# Fitting an antibody to a Deinococcus IPT/TIG protein

The target is an IPT/TIG domain-containing protein from Deinococcus, and the sequence used here may be a single domain of it.

Target: MLLALGCALGLASCAPTITPTAPPAPVIDSGGADLRLDMQSGAQVISFKAGAQAALATTLTLTGNGLAVNDKSCTAQGQQIVCTLPTISATKTYVLPSRGVSKVTASYSRADGKTYTLTAP

The site combines strand residues (Gln40, Ala43, Val45, Cys74, Thr75, Ala76, Ile81, Val95, Pro97) with loop residues (Ser41, Leu67 to Asn70, Lys72, Arg99). The binder is an antibody Fv whose heavy chain (HC) and light chain (LC) are each numbered sequentially. Residues without a chain label belong to the target.

Starting design: VH: QVQLVQSGAEVKKPGSSVKVSCKASGGGLYIYEISWVRQAPGQGLEWMGGINSIVDKRNYAQKFQGRVTITADESTSTAYMELSSLRSEDTAVYYCARMGEESVYYYLNYWGRGTLVTVSS VL: DIQMTQSPSTLSASVGDRVTITCRASEGIKDFLAWYQQKPGKAPKLLIYKANTLQSGVPSRFSGSRSGTEFTLTISSLQPDDFATYYCQQQYSDHYTFGGGTKVEIK

Predicted complex (target, then binder):
């Protein structure tokens, strides 16, 4: 996205030619769900919100350093934590307090049988 | 490292209430669940309830539902247990305990020294 | 709430004995089971979590095992420091139920 260019655009690298904009970000089909990794009151909180359809067979894969979660759906698998969530009804949010997470990836399916993947941040 | 400091012993009359405090130092409450466990003289351990303040989740043992209230104050890293409608059989040592920092399994790793509550007429 | 039935309630043993304590859950709890040791006048101390994982600093003579809904704490060779009361606790549900306890006494 954006922008641009040259000295007039505030970048120290004033190119004499028009600098191409960054390529468009890949379109990722989330299937309508939303995955967030936020800080609340000094704690990491992962939230997975199903879209207009229920999220089935949802797994979260947590990567980071010093990982911890307070949720019995989760198991340690090597250097990662993998959480197998119950079915999440349409528009509902599953909340997971956590520590040490640098990346979370969600994989889930919908009634259409397709698998959807999200990553946060 | 983590220390749980509980309020002092109390003597109460039947029908009254007691509120026991538990201040965490060296690690805080944060994402970790705090449990309250009591032990009547010569008897076994009895889980009363617990709180995870980050997700505002409270759970009470069925036996104490309606008589116990567990709260927490994140700013002071202090949890509280209040037991109402006291009876003589509520005479016990009341412990607070915090889950450990294991990546997935949060068993009660840190314990306060206990608070003796004596209910006598 | 999940019921935890612990047996025996009292056990007499000599130093060097193999001691076995049993806990049975009223329903499936997977491996969400911990064992605690408590000495008179002291708070409980965590020995084993996840049914068979020793807490840091716990001697290797302690071990845990699971068969279905039945869990066992074993002390392979009882030492003087091991005369205490032992409790199991499940954490599969959010209502962390304890067993009734087993007092290990000197014979």
């Amino acid at each position: 996205m954006l922008l641009a260019l040259g000295c007039a655009l505030g970048l120290a690298s004033c190119a004499p030619t028009i600098t191409p904009t960054a390529p468009p970000a890949p379109v990722i089909d989330s299937g309508g769900a939303d995955l967030r990794l936020d800080m609340q009151s000094g704690a990491q909180v992962i939230s997975f919100k199903a879209g207009a359809q229920a999220a089935l067979a949802t797994t979260l894969t947590l990567t980071g350093n010093g990982l911890a979660v307070n949720d019995k759906s989760c198991t340690a698998q090597g250097q990662q934590i993998v959480c197998t969530l119950p079915t999440i009804s349409a528009t509902k949010t599953y909340v997971l307090p956590s520590r040490g997470v640098s990346k979370v990836t969600a994989s889930y399916s919908r009634a259409d049988g397709k698998t959807y993947t999200l990553t946060a941040p | 490292q983590v220390q749980l400091v509980q309020s002092g012993a109390e003597v109460k009359k039947p029908g009254s209430s007691v509120k026991v405090s538990c201040k965490a130092s060296g690690g805080g409450l944060y994402i970790y669940e705090i449990s309250w466990v009591r032990q009547a003289p010569g008897q076994g351990l009895e889980w009363m309830g617990g709180i995870n303040s980050i997700v505002d989740k409270r759970n009470y043992a069925q036996k104490f539902q309606g008589r116990v209230t567990i709260t927490a104050d994140e700013s002071t890293s202090t949890a509280y247990m209040e037991l109402s409608s006291l009876r003589s059989e509520d005479t016990a040592v009341y412990y607070c305990a915090r889950m450990g920092e294991e990546s997935v399994y949060y068993y009660l790793n840190y314990w306060g020294r206990g608070t003796l509550v004596t209910v006598s007429s | 709430d999940i019921q935890m039935t612990q047996s025996p309630s009292t056990l007499s043993a000599s130093v060097g004995d193999r001691v076995t304590i049993t806990c049975r859950a009223s329903e499936g709890i997977k491996d969400f089971l911990a064992w605690y040791q408590q000495k008179p006048g002291k708070a409980p101390k965590l020995l084993i979590y996840k049914a068979n994982t020793l807490q840091s600093g716990v001697p290797s003579r302690f071990s845990g095992s699971r068969s279905g809904t039945e869990f066992t704490l074993t002390i392979s060779s009882l030492q003087p420091d091991d005369f205490a009361t032992y409790y199991c606790q499940q954490q599969y549900s959010d209502h962390y139920t304890f067993g009734g306890g087993t007092k290990v006494e000197i014979k």

All structures and binding outcomes here are computed, not measured. Each trial modifies the best design so far and is compared with it. The starting design has no reliably modelled position on the target.

## Across the binding loops

Trial 1. What does HC Y30I/LC Y96W do? It exchanges two tyrosines, neither with known contacts, for a branched side chain in CDR-H1 and a larger ring in CDR-L3.

Prediction: The pair is expected to hurt binding. Placement stays uncertain, and neither replacement can be singled out.

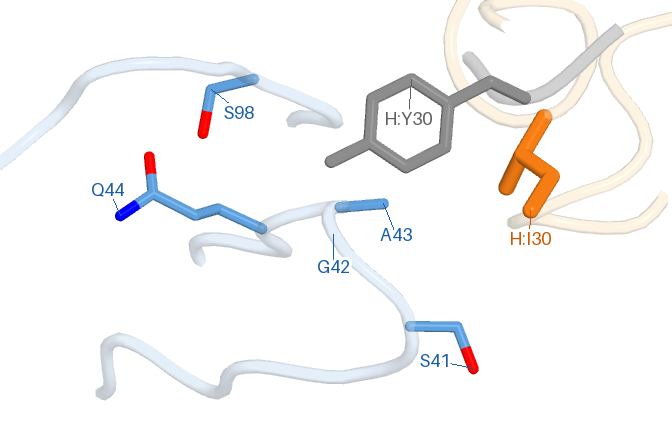
HC Y30I near Ser41, Ala43 and Ser98, with the old side chain gray, the new one orange and target residues blue. Each close-up shows one of several predicted models, with close polar atoms joined by dashes; only those that persist from model to model count as bonds in the text.

Trial 2. How does the design respond to HC S103R/Y106R? Two long, positive side chains replace uncharged CDR-H3 residues whose partners are undefined.

Prediction: This is a predicted loss. The added bulk or charge may be unwelcome, but the model is too unsettled to say.

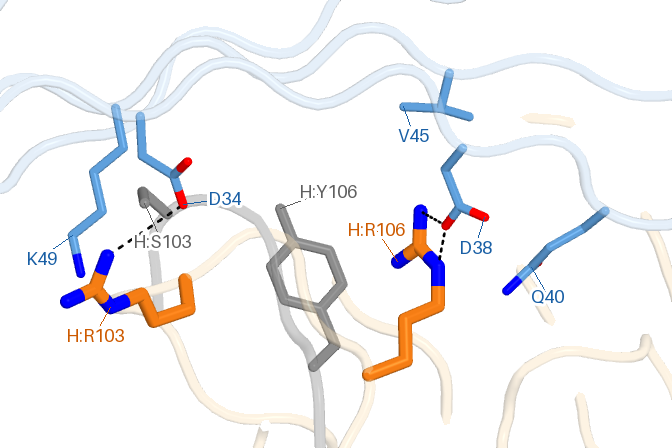
HC S103R/Y106R near Asp34, Asp38 and Gln40, with the old binder laid onto the new pose.

Trial 3. What about HC I31S, which trades a hydrophobic CDR-H1 residue, with no established contacts, for a small polar one?

Prediction: It is expected to reduce affinity. Serine offers less surface for packing, though no dependable contacts support that explanation.

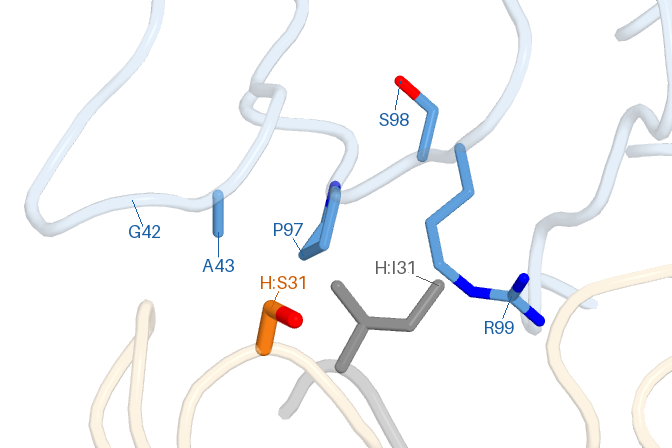
HC I31S near Ala43, Pro97 and Ser98.

Trial 4. How does HC Y30F/V104L fare? It removes a hydroxyl in CDR-H1 and lengthens a side chain in CDR-H3, where neither original residue is reliably placed.

Prediction: Together they are predicted to be deleterious. Both are chemically modest changes, and no trustworthy interface emerges to explain the loss.

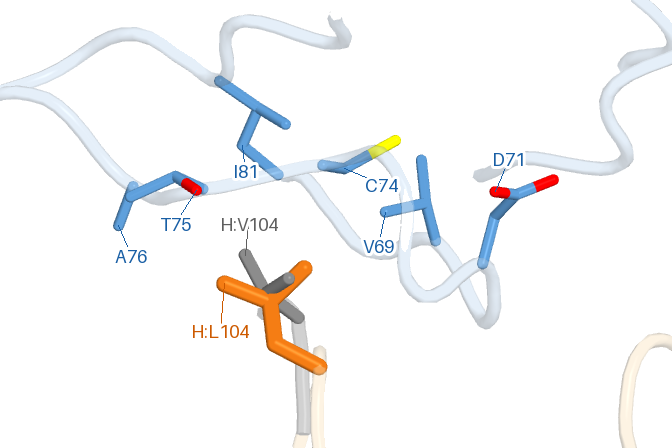
HC V104L near Val69, Cys74, Thr75 and Ile81.

Trial 5. What happens with HC S103D, which puts a negative charge in place of the still unlocated CDR-H3 serine?

Prediction: The replacement is predicted to be damaging. Placement remains doubtful, but both charged variants here have now lost, so the position may prefer a small, neutral residue.

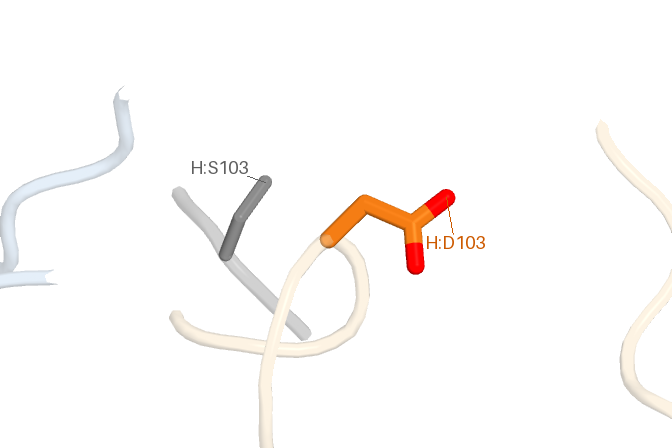
HC S103D with the old binder laid onto the new pose and no target residue close enough to draw.

Trial 6. What is the effect of HC N52A? It cuts a CDR-H2 asparagine, with no assigned partner, back to a methyl group.

Prediction: It is expected to hurt. Alanine may be too short or featureless to engage the target, although the uncertain model cannot confirm this.

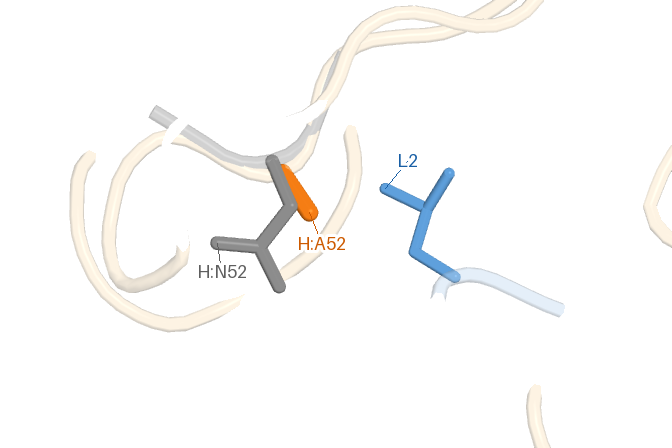
HC N52A near Leu2, with the old binder laid onto the new pose.

## CDR-H3 and its light-chain neighbours

Trial 7. How does HC Y106L compare? Leucine replaces a CDR-H3 ring whose contacts are unresolved.

Prediction: It is predicted to be neutral. HC Leu106 does settle against Asn70, but with no clear overall gain, the replacement is not kept.

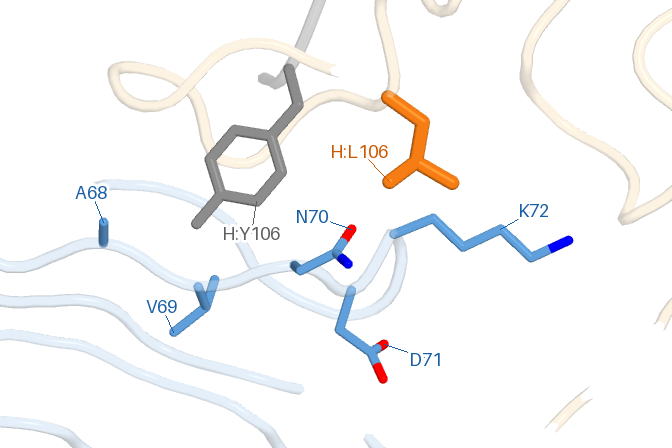
HC Y106L near Val69, Asn70 and Lys72.

Trial 8. What follows from HC Y105R/LC F32G? Two aromatic residues without defined partners give way to arginine in CDR-H3 and glycine in CDR-L1.

Prediction: The result is a predicted loss, with no credible placement. Removing two rings could cost packing or loop stability, but their effects cannot be separated.

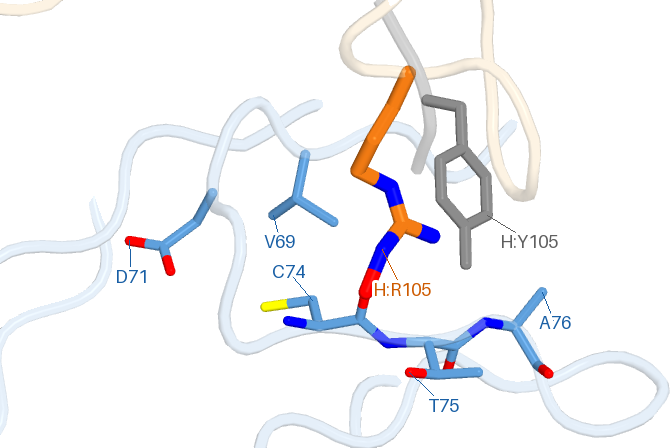
HC Y105R near Asp71, Cys74 and Thr75.

Trial 9. And HC S103A/LC Q91S? This drops a hydroxyl in CDR-H3 and shortens a polar residue in CDR-L3, neither with reliable contacts.

Prediction: The pair is predicted to be tolerated, and is not carried forward. The binder's position stays unclear, though the result fits a preference for small, neutral residues at HC 103.

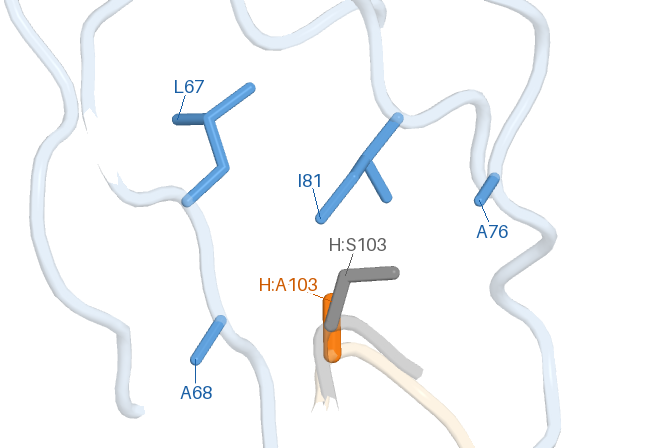
HC S103A near Leu67, Ala68 and Ile81.

Trial 10. What does HC E101V do? A compact hydrophobic residue replaces a CDR-H3 glutamate that has no identifiable partner.

Prediction: It is expected to enhance affinity, and becomes the best design so far. The model now has a defined interface, with HC Val101 resting on Ala68 and its backbone hydrogen-bonding to Arg99. Valine probably suits the small nonpolar surface of Ala68, where burying a charge would be costly.

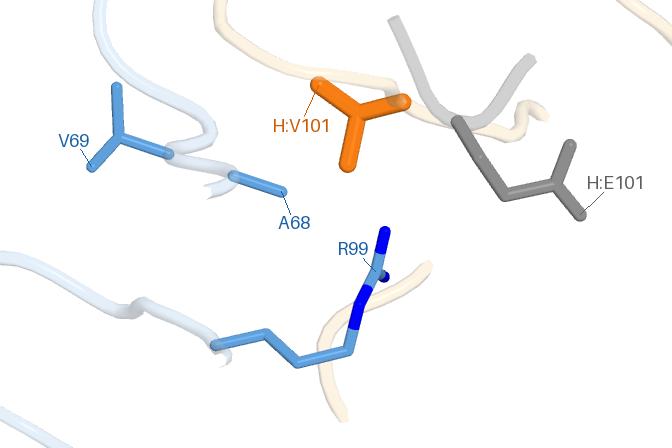
HC E101V near Ala68, Val69 and Arg99.

## CDR-H2 and CDR-H1

Trial 11. With HC Val101 in place, how does HC I54M fare? The original CDR-H2 isoleucine lies against Ala43 and Pro97.

Prediction: No real change in binding is expected, and isoleucine stays. The flexible methionine keeps Pro97 and touches Val45 instead of Ala43, apparently an even trade of nonpolar contacts.

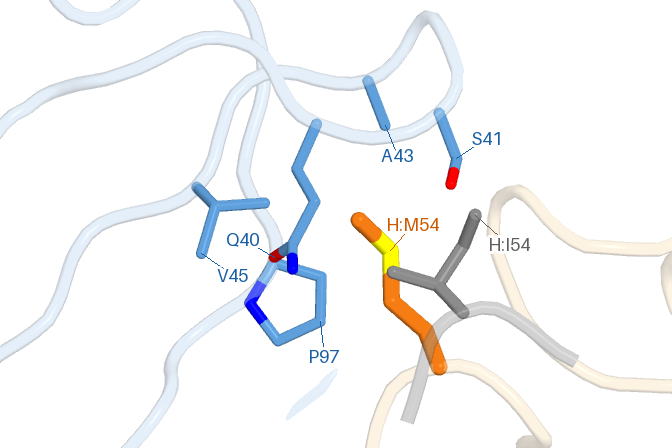
HC I54M near Ala43, Val45 and Pro97.

Trial 12. What about HC I54L, which moves the branch point of that same side chain on Ala43 and Pro97?

Prediction: This too is predicted to be neutral, and is set aside. Leucine meets Gln40 and Pro97. All three residues tried here reach the proline, suggesting that covering its ring matters more than exact shape.

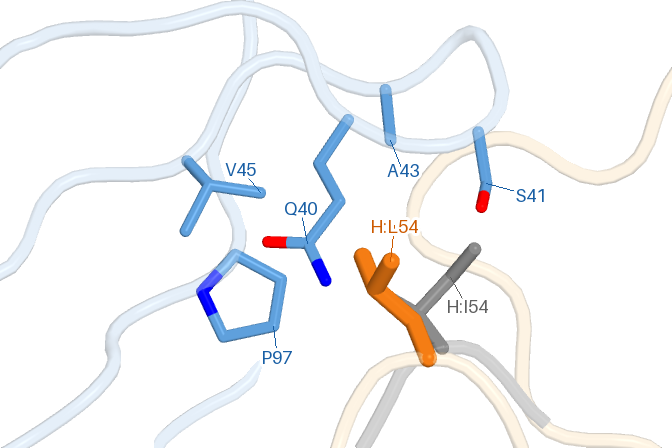
HC I54L near Gln40, Ala43 and Pro97.

Trial 13. How does HC I31E/N52Y change things? HC Ile31 currently leans on Ser98 and hydrogen-bonds to Asn70 through its backbone, while HC Asn52 only grazes Asn70.

Prediction: This is a large predicted gain, and both replacements are kept. HC Glu31 now lies against Ala43, and HC Tyr52 spans Asn70 and Pro97. HC Val101 also picks up Val69, while HC Ile54 leaves Ala43, suggesting a shift in how the binder sits.

A broad ring plausibly covers the target's amide and proline better than asparagine or the earlier alanine could. At HC 31, glutamate retains some of the carbon surface that serine lacked, and no salt bridge appears. Neither replacement is tested alone, so the credit belongs to the pair.

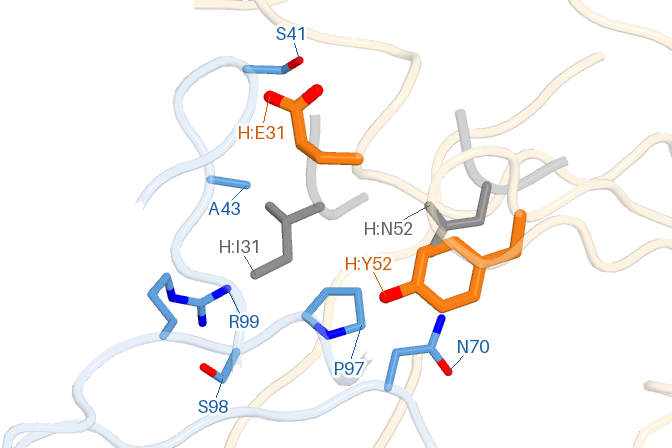
HC I31E/N52Y near Ala43, Asn70, Pro97 and Ser98.

Trial 14. What does HC Y30F do by itself in this design? The tyrosine makes only glancing contact with Ser41.

Prediction: It is predicted to be tolerated, so tyrosine remains. Phenylalanine sits more fully on Ser41, and HC Val101 adds a contact with Asn70, without a clear benefit. The hydroxyl seems to matter little here.

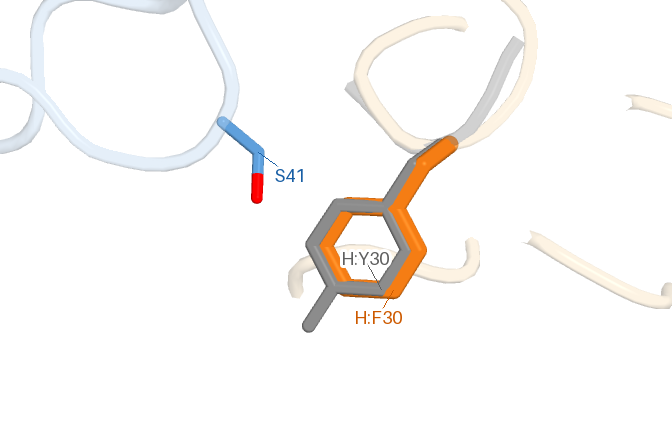
HC Y30F near Ser41.

## CDR-H3 beside Asn70 and Lys72

Trial 15. How does HC Y106L behave in this setting? HC Tyr106 now presses against Asn70 and Lys72 and hydrogen-bonds to the backbone of Asp71.

Prediction: It is predicted to be beneficial, and is kept. Leucine touches only Asn70, and LC Tyr96 loses its contact with Lys72, so the contacts do not explain the gain. A smaller side chain may let the loop seat more comfortably. The same replacement was neutral in trial 7, so its value appears to depend on the surrounding design.

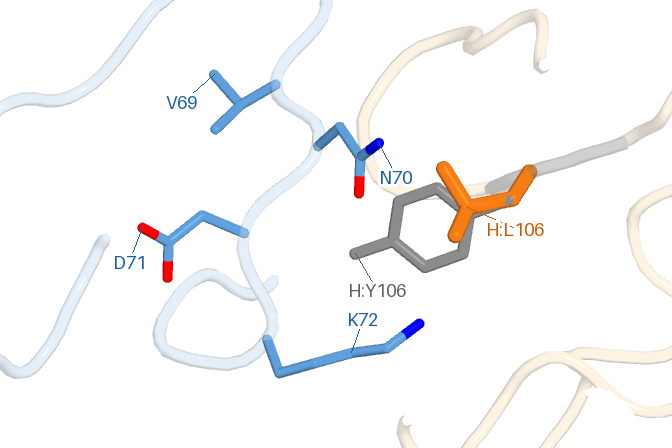
HC Y106L near Asn70, Asp71 and Lys72.

## What this target wants from a binder

The best design overall carries HC I31E/N52Y/E101V/Y106L. It has a confidently modelled interface and is predicted to bind far better than the start.

Final design: VH: QVQLVQSGAEVKKPGSSVKVSCKASGGGLYEYEISWVRQAPGQGLEWMGGIYSIVDKRNYAQKFQGRVTITADESTSTAYMELSSLRSEDTAVYYCARMGVESVYLYLNYWGRGTLVTVSS VL: DIQMTQSPSTLSASVGDRVTITCRASEGIKDFLAWYQQKPGKAPKLLIYKANTLQSGVPSRFSGSRSGTEFTLTISSLQPDDFATYYCQQQYSDHYTFGGGTKVEIK

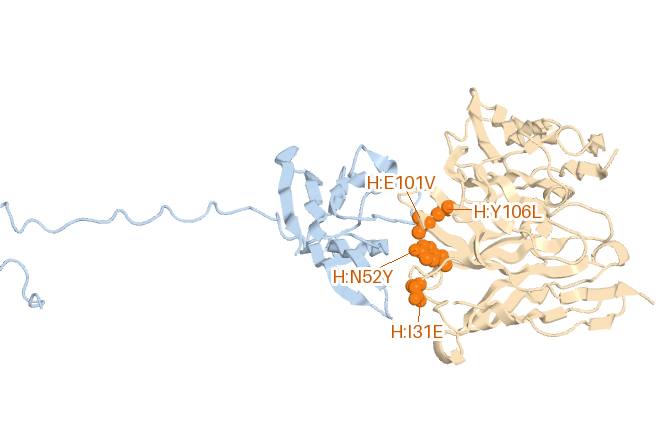
The whole final complex, with the target pale blue, the binder pale orange and side chains that differ from the start as orange spheres.

The predictions favor a compact, uncharged CDR-H3 laid along the target's Leu67 to Asn70 loop. HC Val101 covers Ala68 and Val69 and bonds to Arg99 through its backbone. HC Ser103 forms backbone-to-backbone hydrogen bonds with Leu67 and Val69, which may be why a small side chain suffices. HC Val104 supplies nonpolar packing against Cys74, Thr75 and Ile81.

Asn70 is a hub, met by the ring of HC Tyr52, the aliphatic HC Leu106 and a hydrogen bond from HC Glu33. Pro97 takes hydrophobic cover from HC Val55 and HC 54, where isoleucine, leucine and methionine perform alike. Around these, HC Glu31 rests on Ala43, either aromatic residue tried at HC 30 suits Ser41, framework HC Glu74 hydrogen-bonds to Ser41, and the LC Gln91 backbone bonds to Lys72.

The predictions disfavor glutamate at HC 101, aspartate at HC 103, and shrinking HC 31 to serine or HC 52 to alanine. Arginines in CDR-H3 also look unpromising, though they appear only in paired replacements. These warnings involve designs with uncertain placement, so they are firmer as outcomes than as structural explanations.